# Side-chain changes in a nanobody against a Streptomyces DUF2004 domain-containing protein

Target sequence: MLLLGTGDRVQARRLLPRLRRAVEDSAVLQQRAVEAVVHRFSTAPPTEEELTQSHADLLLDTVVVDDEREVVLHLNDSCGEHIMDGYWPAVRFDAQNQVADVTIET

Starting nanobody, numbered sequentially along the chain: EVQLVESGGGLVQTGGSLRLSCTASGSNFIPLYMGWYRQVPGTQYELVAGILVNGTSNYEDSVKGRFTISRDNAKNTLYLQMNSLKPEDTGMYYCAGRTLRQRGLSWGQGTQVTVSS

Backbone model:
């Protein structure tokens, strides 16, 4: 799913270029998002096996653009049920597509 | 699968306090969700409180204002501070949790809390 983080038409037009770039770069962003989530929620550096399996299990669900420079990817954890409904791992990227934050969001 | 071990149960007088702990181990992933559940024998389990890795938490209505759930992600440990305890709080308290890429909840063996009048 692709979302703009605004209901205002003027702001939506200003955000659309960032959304297009995110779609064009989605494979790289998804790879970086999975790795960021796995590193953030691991107690020790993840193994190659854990990373490989996580790329298969953590799937891109939603791309959100709420800023002209940044983009947020929400991942679906296909292995488990949602304990507190609607909360997902999410990764925010800066204007250079580098990881800026890892969170749990709705 | 993450493994969970509870501690801190015991016998306490009405109005007293108790602090439960639960340590997670056996997985390189930290739990994204942890919670405390309780059961009086012959009854169904009920959620007491739950907490996400980001600190977002919820409570059963009957414990709001008396119980505080917290977690220390660096120690992989969940806590339940129980104040103003009542005889109705008596039961077996279980830690439950789920890590990244885990199917379903893992459960501890439970710790007994008994509140005398």
């Amino acid at each position: 799913m692709l979302l703009l983080g605004t209901g205002d038409r003027v702001q939506a037009r200003r955000l659309l270029p960032r959304l297009r770039r995110a779609v064009e770069d989605s494979a790289v962003l998804q790879q970086r998002a999975v790795e960021a989530v796995v590193h953030r929620f691991s107690t020790a550096p993840p193994t190659e096996e854990e990373l490989t399996q996580s790329h298969a299990d953590l799937l891109l669900d939603t791309v959100v653009v709420d800023d002209e420079r940044e983009v947020v990817l929400h991942l679906n954890d296909s292995c488990g049920e949602h304990i507190m409904d609607g909360y997902w791992p999410a990764v925010r990227f800066d204007a250079q597509n580098q990881v800026a934050d890892v969170t749990i969001e709705t | 699968e993450v493994q969970l071990v509870e501690s801190g149960g015991g016998l306490v007088q009405t109005g007293g306090s108790l602090r439960l702990s639960c340590t997670a181990s056996g997985s390189n992933f930290i739990p994204l969700y942890m919670g405390w559940y309780r059961q009086v024998p012959g009854t169904q389990y009920e959620l007491v409180a739950g907490i996400l890795v980001n600190g977002t938490s919820n409570y059963e209505d009957s414990v709001k204002g008396r119980f505080t759930i917290s977690r220390d992600n660096a120690k992989n440990t969940l806590y339940l501070q129980m104040n103003s305890l009542k005889p109705e709080d008596t039961g077996m308290y279980y830690c439950a949790g789920r890590t990244l890429r885990q199917r379903g909840l893992s459960w501890g063996q439970g710790t007994q809390v008994t509140v005398s009048s």

None of these binders has been made or assayed; all structures and binding effects are predictions.

## CDR2 and CDR3 at the target's helices

How does the nanobody fare with Thr56→Ile + Leu100→Arg?

Result: It ranks far worse than the parent sequence, here the starting design, and cannot be placed reliably. In the parent, Thr56 rests on target Tyr87, and Leu100 sits among target Val37, Val38 and Leu58. That nonpolar patch probably suits a charged arginine poorly.

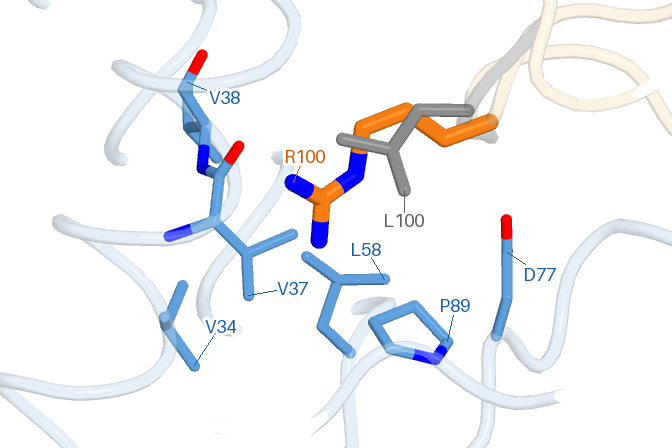
Leu100→Arg laid onto the parent's pose near target Val37, Val38 and Leu58, with the old side chain gray, the new one orange and target residues blue. Each close-up shows one of several predicted models, with close polar atoms joined by dashes; the description keeps to bonds found in a majority of the models.

What about two aromatic rings, Leu52→Tyr + Leu100→Tyr?

Result: The mutant falls far behind in the prediction, with an uncertain pose. Leu52 in CDR2 normally meets target Met84 and Tyr87. Tyrosine may crowd either leucine's site.

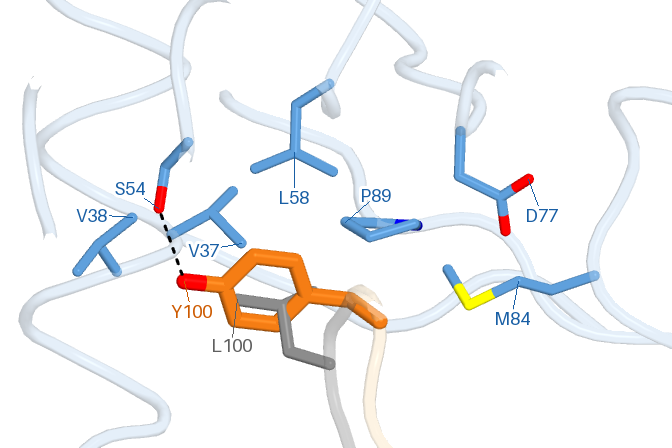
Leu100→Tyr near target Val37, Val38 and Leu58.

What does Leu100→Pro + Leu105→Pro do in CDR3?

Result: It underperforms badly in silico, and the pose moves. Of leucine's partners, Pro100 keeps only target Leu58, while Pro105 grazes the target's Ile83, which Leu105 leaned on. Binder Asn28 loses hydrogen bonds to target Thr43 and Ala44. Proline's short reach and rigid backbone could both contribute.

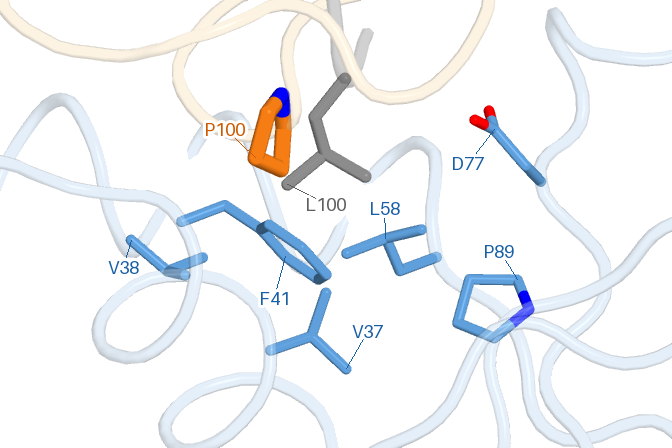
Leu100→Pro near target Val37, Val38 and Leu58.

How does Val53→Gly + Arg101→Phe compare?

Result: It ranks far worse, and its placement is unclear. Glycine removes the CDR2 side chain that touches target Phe41 and Ile104. Phenylalanine cannot reproduce Arg101's salt bridge to target Asp57 or its hydrogen bond to Gln53.

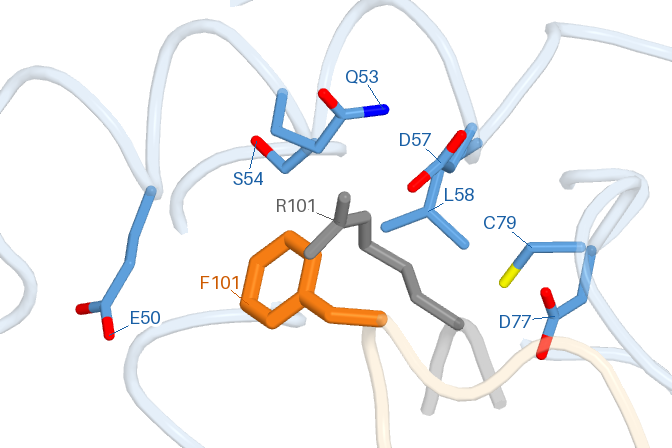
Arg101→Phe near target Gln53, Ser54 and Asp57.

## CDR1 and the neighboring loops

What follows from Phe29→Asn + Val53→Ile?

Result: The pair is predicted to weaken binding greatly, and no dependable pose emerges. Phe29's ring against target Val38 gives way to a small amide, while isoleucine adds bulk where Val53 meets target Phe41 and Ile104. Either could be responsible.

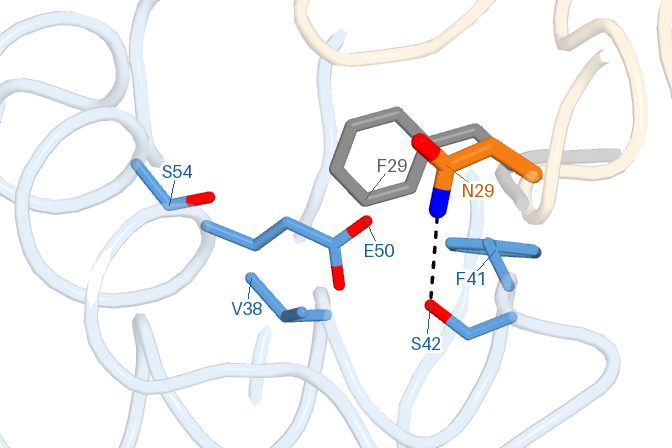
Phe29→Asn near target Val38, Phe41 and Glu50.

Where do the polar changes Thr56→Asp + Leu100→His rank?

Result: This mutant ranks worse than the parent sequence. Asp56 only brushes target Met84 and Tyr87. His100 hydrogen-bonds to target Ser54 and keeps Leu58 but leaves Val37 and Val38, possibly a poor trade for nonpolar burial.

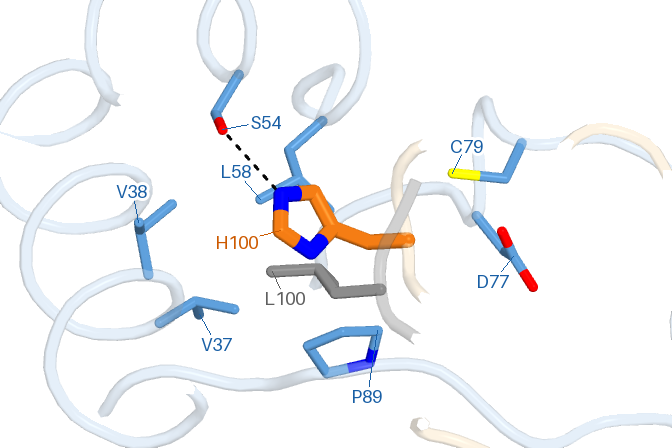
Leu100→His near target Val37, Val38, Ser54 and Leu58.

How do the larger rings of Phe29→Trp + Leu105→Phe perform?

Result: They come out far behind in the prediction. Trp29 adds target Phe41 to its Val38 contact, and Phe105 keeps target Ile83, but binder Asn28 sheds hydrogen bonds to target Thr43 and Ala44. The extra bulk may disturb CDR1.

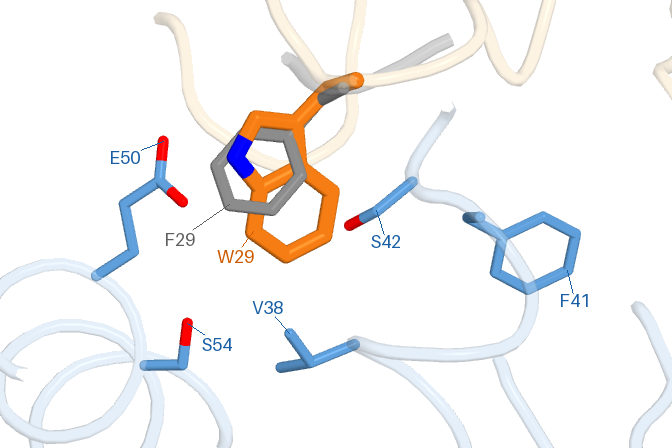
Phe29→Trp near target Val38 and Phe41.

What if both changes stay hydrophobic, as in Val53→Phe + Leu100→Val?

Result: The mutant ranks far worse and has no trustworthy pose. Phenylalanine may overfill the space by target Phe41 and Ile104, and valine may fall short of the patch Leu100 covers.

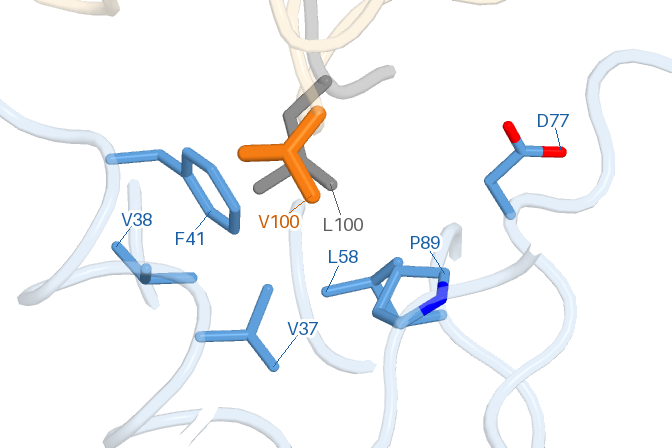
Leu100→Val near target Val37, Val38 and Leu58.

What is the effect of Thr56→Gly + Arg98→Lys?

Result: It underperforms the parent sequence in silico. In CDR3, Lys98 preserves the salt bridge to target Asp77 and touches Ile83 instead of Gly80. Gly56 gives up target Tyr87, and binder Val53 loses target Ile104, so the cost may lie in CDR2.

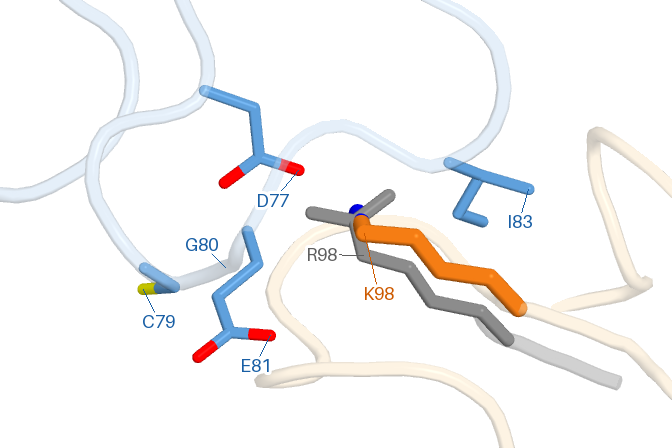
Arg98→Lys near target Asp77, Gly80 and Ile83.

How does Ile30→Tyr + Gly104→Arg fare?

Result: It ranks far worse, with its position on the target unresolved. Ile30 normally holds target Phe41 through both side-chain packing and a backbone hydrogen bond, while binder Gly104 skims target Glu81. Either larger residue might disrupt its loop.

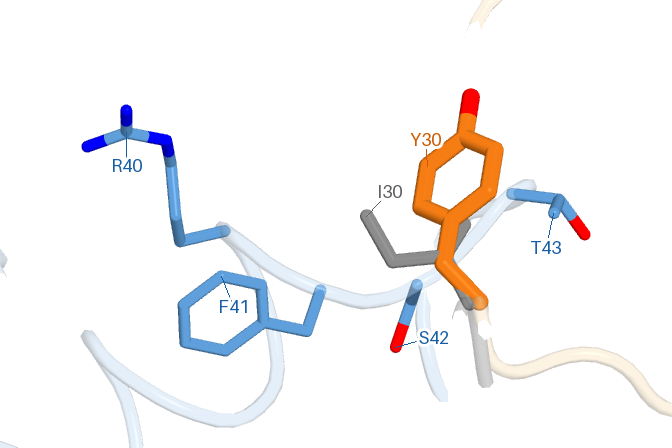
Ile30→Tyr near target Phe41 and Thr43.

What happens with Ser27→Asp + Ile30→Val in CDR1?

Result: Predicted binding weakens sharply. Asp27 grazes target Thr43 as serine did, and Val30 keeps isoleucine's interactions with target Phe41. Binder Arg101 loses packing against target Asp57 and its backbone hydrogen bond to Asp77, but the contacts do not readily explain so large a drop.

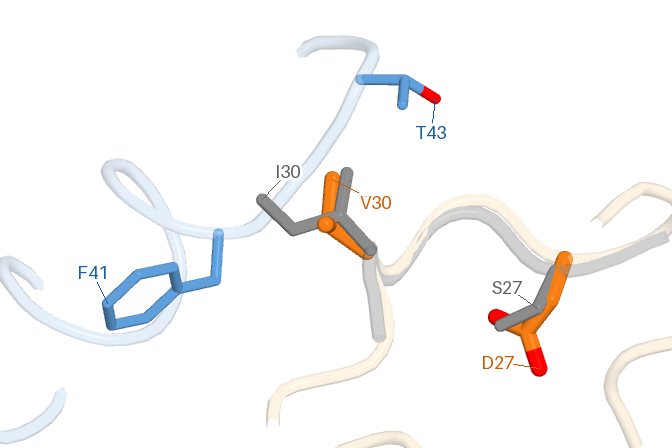
Ser27→Asp + Ile30→Val near target Phe41 and Thr43.

## The acidic residues and nearby nonpolar patches

Where does Arg98→Tyr + Leu100→Met place the nanobody?

Result: Far behind in the prediction, and without a reliable pose. Methionine keeps position 100 nonpolar, but tyrosine lacks the charge that pairs Arg98 with target Asp77, a plausible source of the loss.

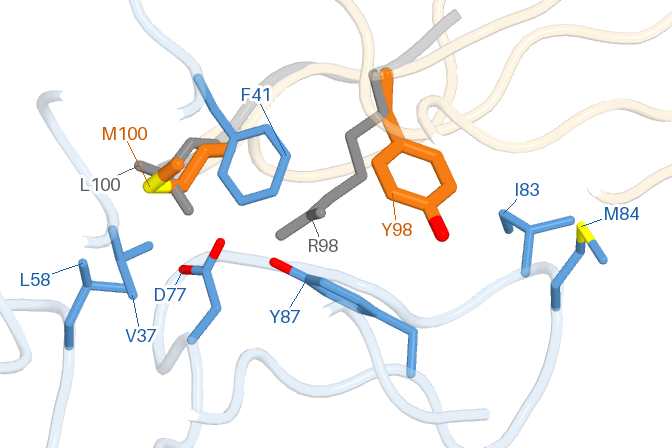
Arg98→Tyr + Leu100→Met near target Val37, Leu58 and Asp77.

How does CDR1 respond to Ser27→Phe + Phe29→Met?

Result: The mutant ranks far worse, and its docking is uncertain. A large ring replaces the serine at the edge of target Thr43, and a flexible chain replaces the ring on target Val38. Their effects cannot be separated.

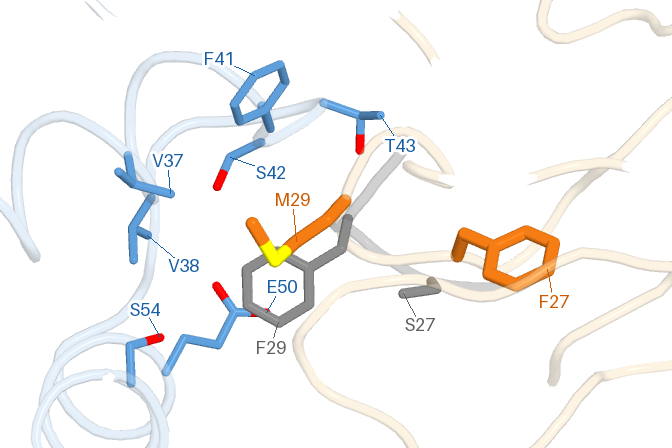
Ser27→Phe + Phe29→Met near target Val38 and Thr43.

What does Leu100→Met + Arg101→Tyr yield?

Result: It underperforms heavily in silico. Met100 retains leucine's partners and adds target Phe41. Tyr101 hydrogen-bonds to target Ser54 and the Glu50 backbone but abandons Asp57, which may be the costly part. Binder Asn28 also loses hydrogen bonds.

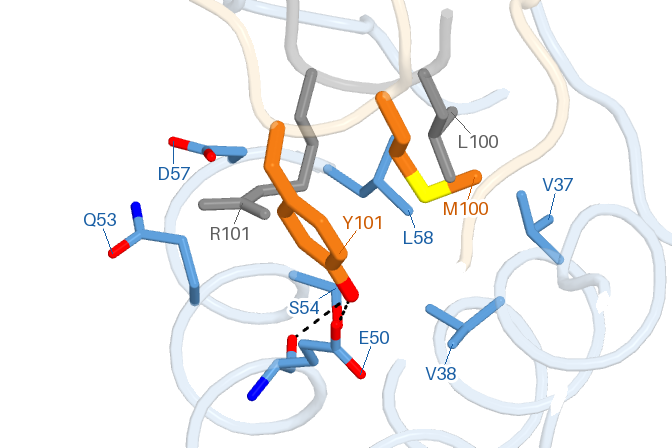
Leu100→Met + Arg101→Tyr near target Val38, Glu50, Ser54 and Asp57.

How do the smaller residues of Tyr33→Val + Arg101→His compare?

Result: The mutant ranks better and becomes the parent sequence. In CDR1, Val33 keeps target Ile83 and Met84 and adds Tyr87. His101 replaces the salt bridge with hydrogen bonds to target Asp57 and Ser54. Binder Leu47 now reaches target Ile83, and Arg98 hydrogen-bonds to target Tyr87. Valine may allow a closer fit while histidine keeps Asp57 engaged, though neither change is isolated.

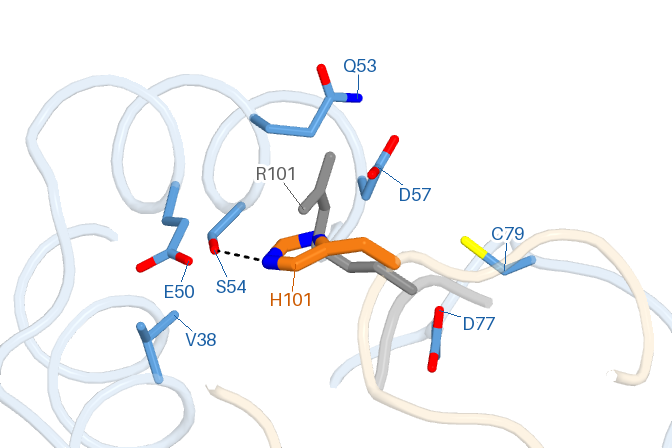
Arg101→His near target Gln53, Ser54 and Asp57.

## The loops around target Thr43 and Ile83

What does Ile30→Asn + Met34→Leu do to this parent sequence?

Result: It is predicted to weaken binding greatly, leaving the pose in doubt. Asparagine puts a polar group against target Phe41. Met34 hardly reaches target Ile83, so any effect there may act through the nanobody's own fold.

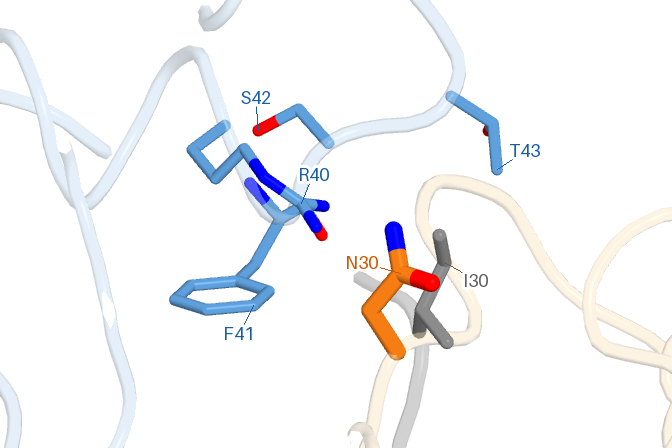
Ile30→Asn laid onto the parent's pose near target Phe41 and Thr43.

What about Asn28→Gly + Val33→Tyr, which restores the original tyrosine?

Result: This ranks far worse. Gly28 keeps backbone hydrogen bonds to target Thr43 but loses asparagine's side-chain interactions with Thr43, Ala44 and Glu50. Tyr33 only grazes target Ile83, and binder Arg98 lets go of target Tyr87. This fits a preference for valine, without proving it.

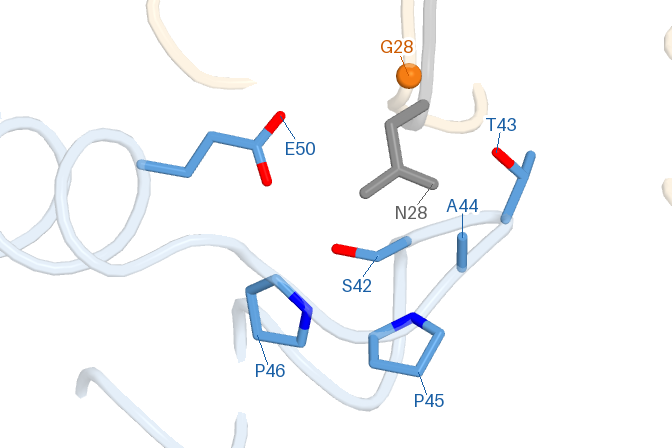
Asn28→Gly near target Thr43, Ala44 and Glu50.

How does Phe29→Lys + Arg98→Lys perform?

Result: It outperforms the parent sequence in silico and replaces it. Lys29 gives up the ring's contacts with target Val38 and Ser42 and forms a salt bridge with Glu50. Lys98 keeps target Asp77, trading the Tyr87 hydrogen bond for one to the Gly80 backbone and packing against His82. Binder Asn28 again loses hydrogen bonds, so that loss alone cannot explain the earlier drops. The new charge pair may drive the gain, but Arg98→Lys now has a different background and could contribute.

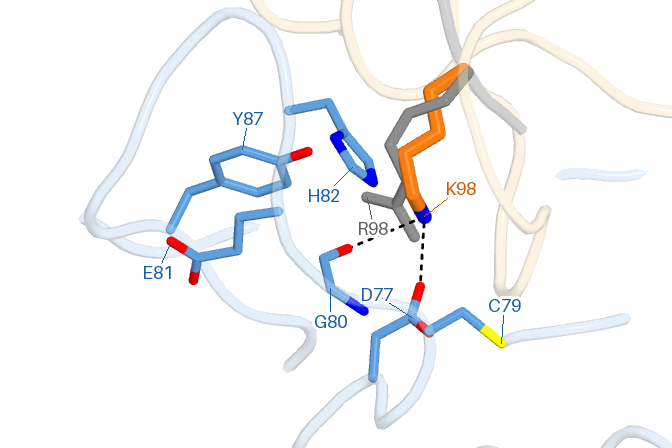
Arg98→Lys near target Asp77, Gly80 and His82.

What is the outcome of Leu100→Tyr + Gly104→Phe in CDR3?

Result: The mutant comes out far behind in the prediction. Tyr100 keeps target Val38 and Leu58 but exchanges Val37 for Phe41. Phe104 lies against target Glu81, where glycine only skimmed His82. Binder Lys98 loses target Gly80 and His82, and binder Tyr37 loses target Ile83, suggesting that the rings displace the loop.

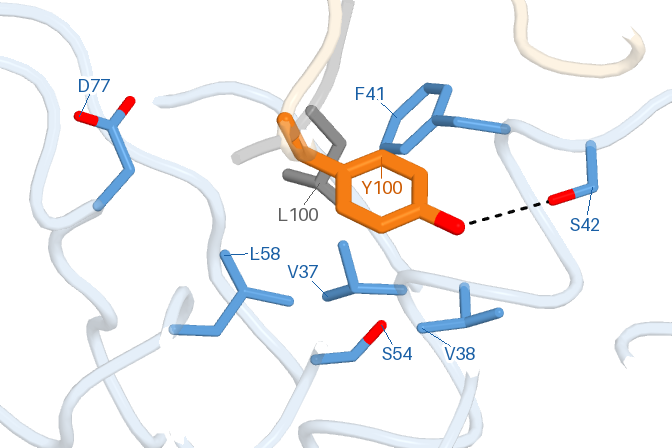
Leu100→Tyr near target Val37, Val38, Phe41 and Leu58.

## The interface as a whole

The best design carries Phe29→Lys + Tyr33→Val + Arg98→Lys + Arg101→His. It ranks far better than the start, with a confidently predicted interface.

Its sequence: EVQLVESGGGLVQTGGSLRLSCTASGSNKIPLVMGWYRQVPGTQYELVAGILVNGTSNYEDSVKGRFTISRDNAKNTLYLQMNSLKPEDTGMYYCAGKTLHQRGLSWGQGTQVTVSS

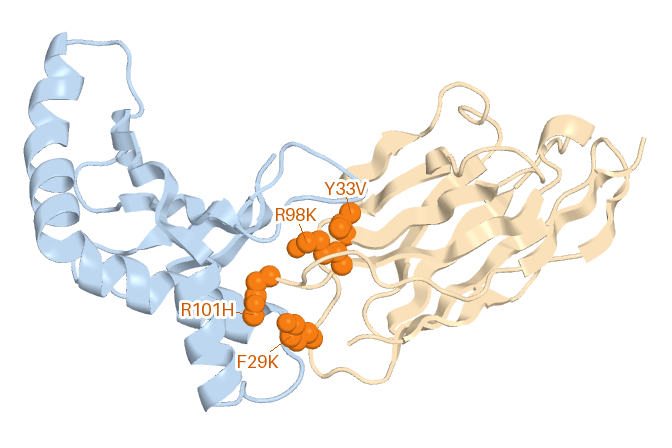
The final complex, with the target pale blue, the binder pale orange and the changed side chains as orange spheres.

The predictions favor aliphatic side chains on this target's nonpolar patches: Leu100 against target Val37, Val38 and Leu58; Ile30, Leu32 and Val53 around target Phe41; and Val33, Leu52 and Leu105 along target Ile83, Met84 and Tyr87. Target acids call for complementary partners: Lys29 for Glu50, a positive charge at binder position 98 for Asp77, and a hydrogen-bonding His101 for Asp57, which binder Arg103 also pairs with. Backbone hydrogen bonds from binder Asn28 and Ile30 hold target Thr43 and Phe41.

Since every mutant combines changes, warnings about single positions are inferences. The predictions discourage replacing Leu100, Ile30 or Val53, enlarging Gly104, introducing prolines into CDR3, and putting phenylalanine or tyrosine where the binder meets target Asp57 or Asp77.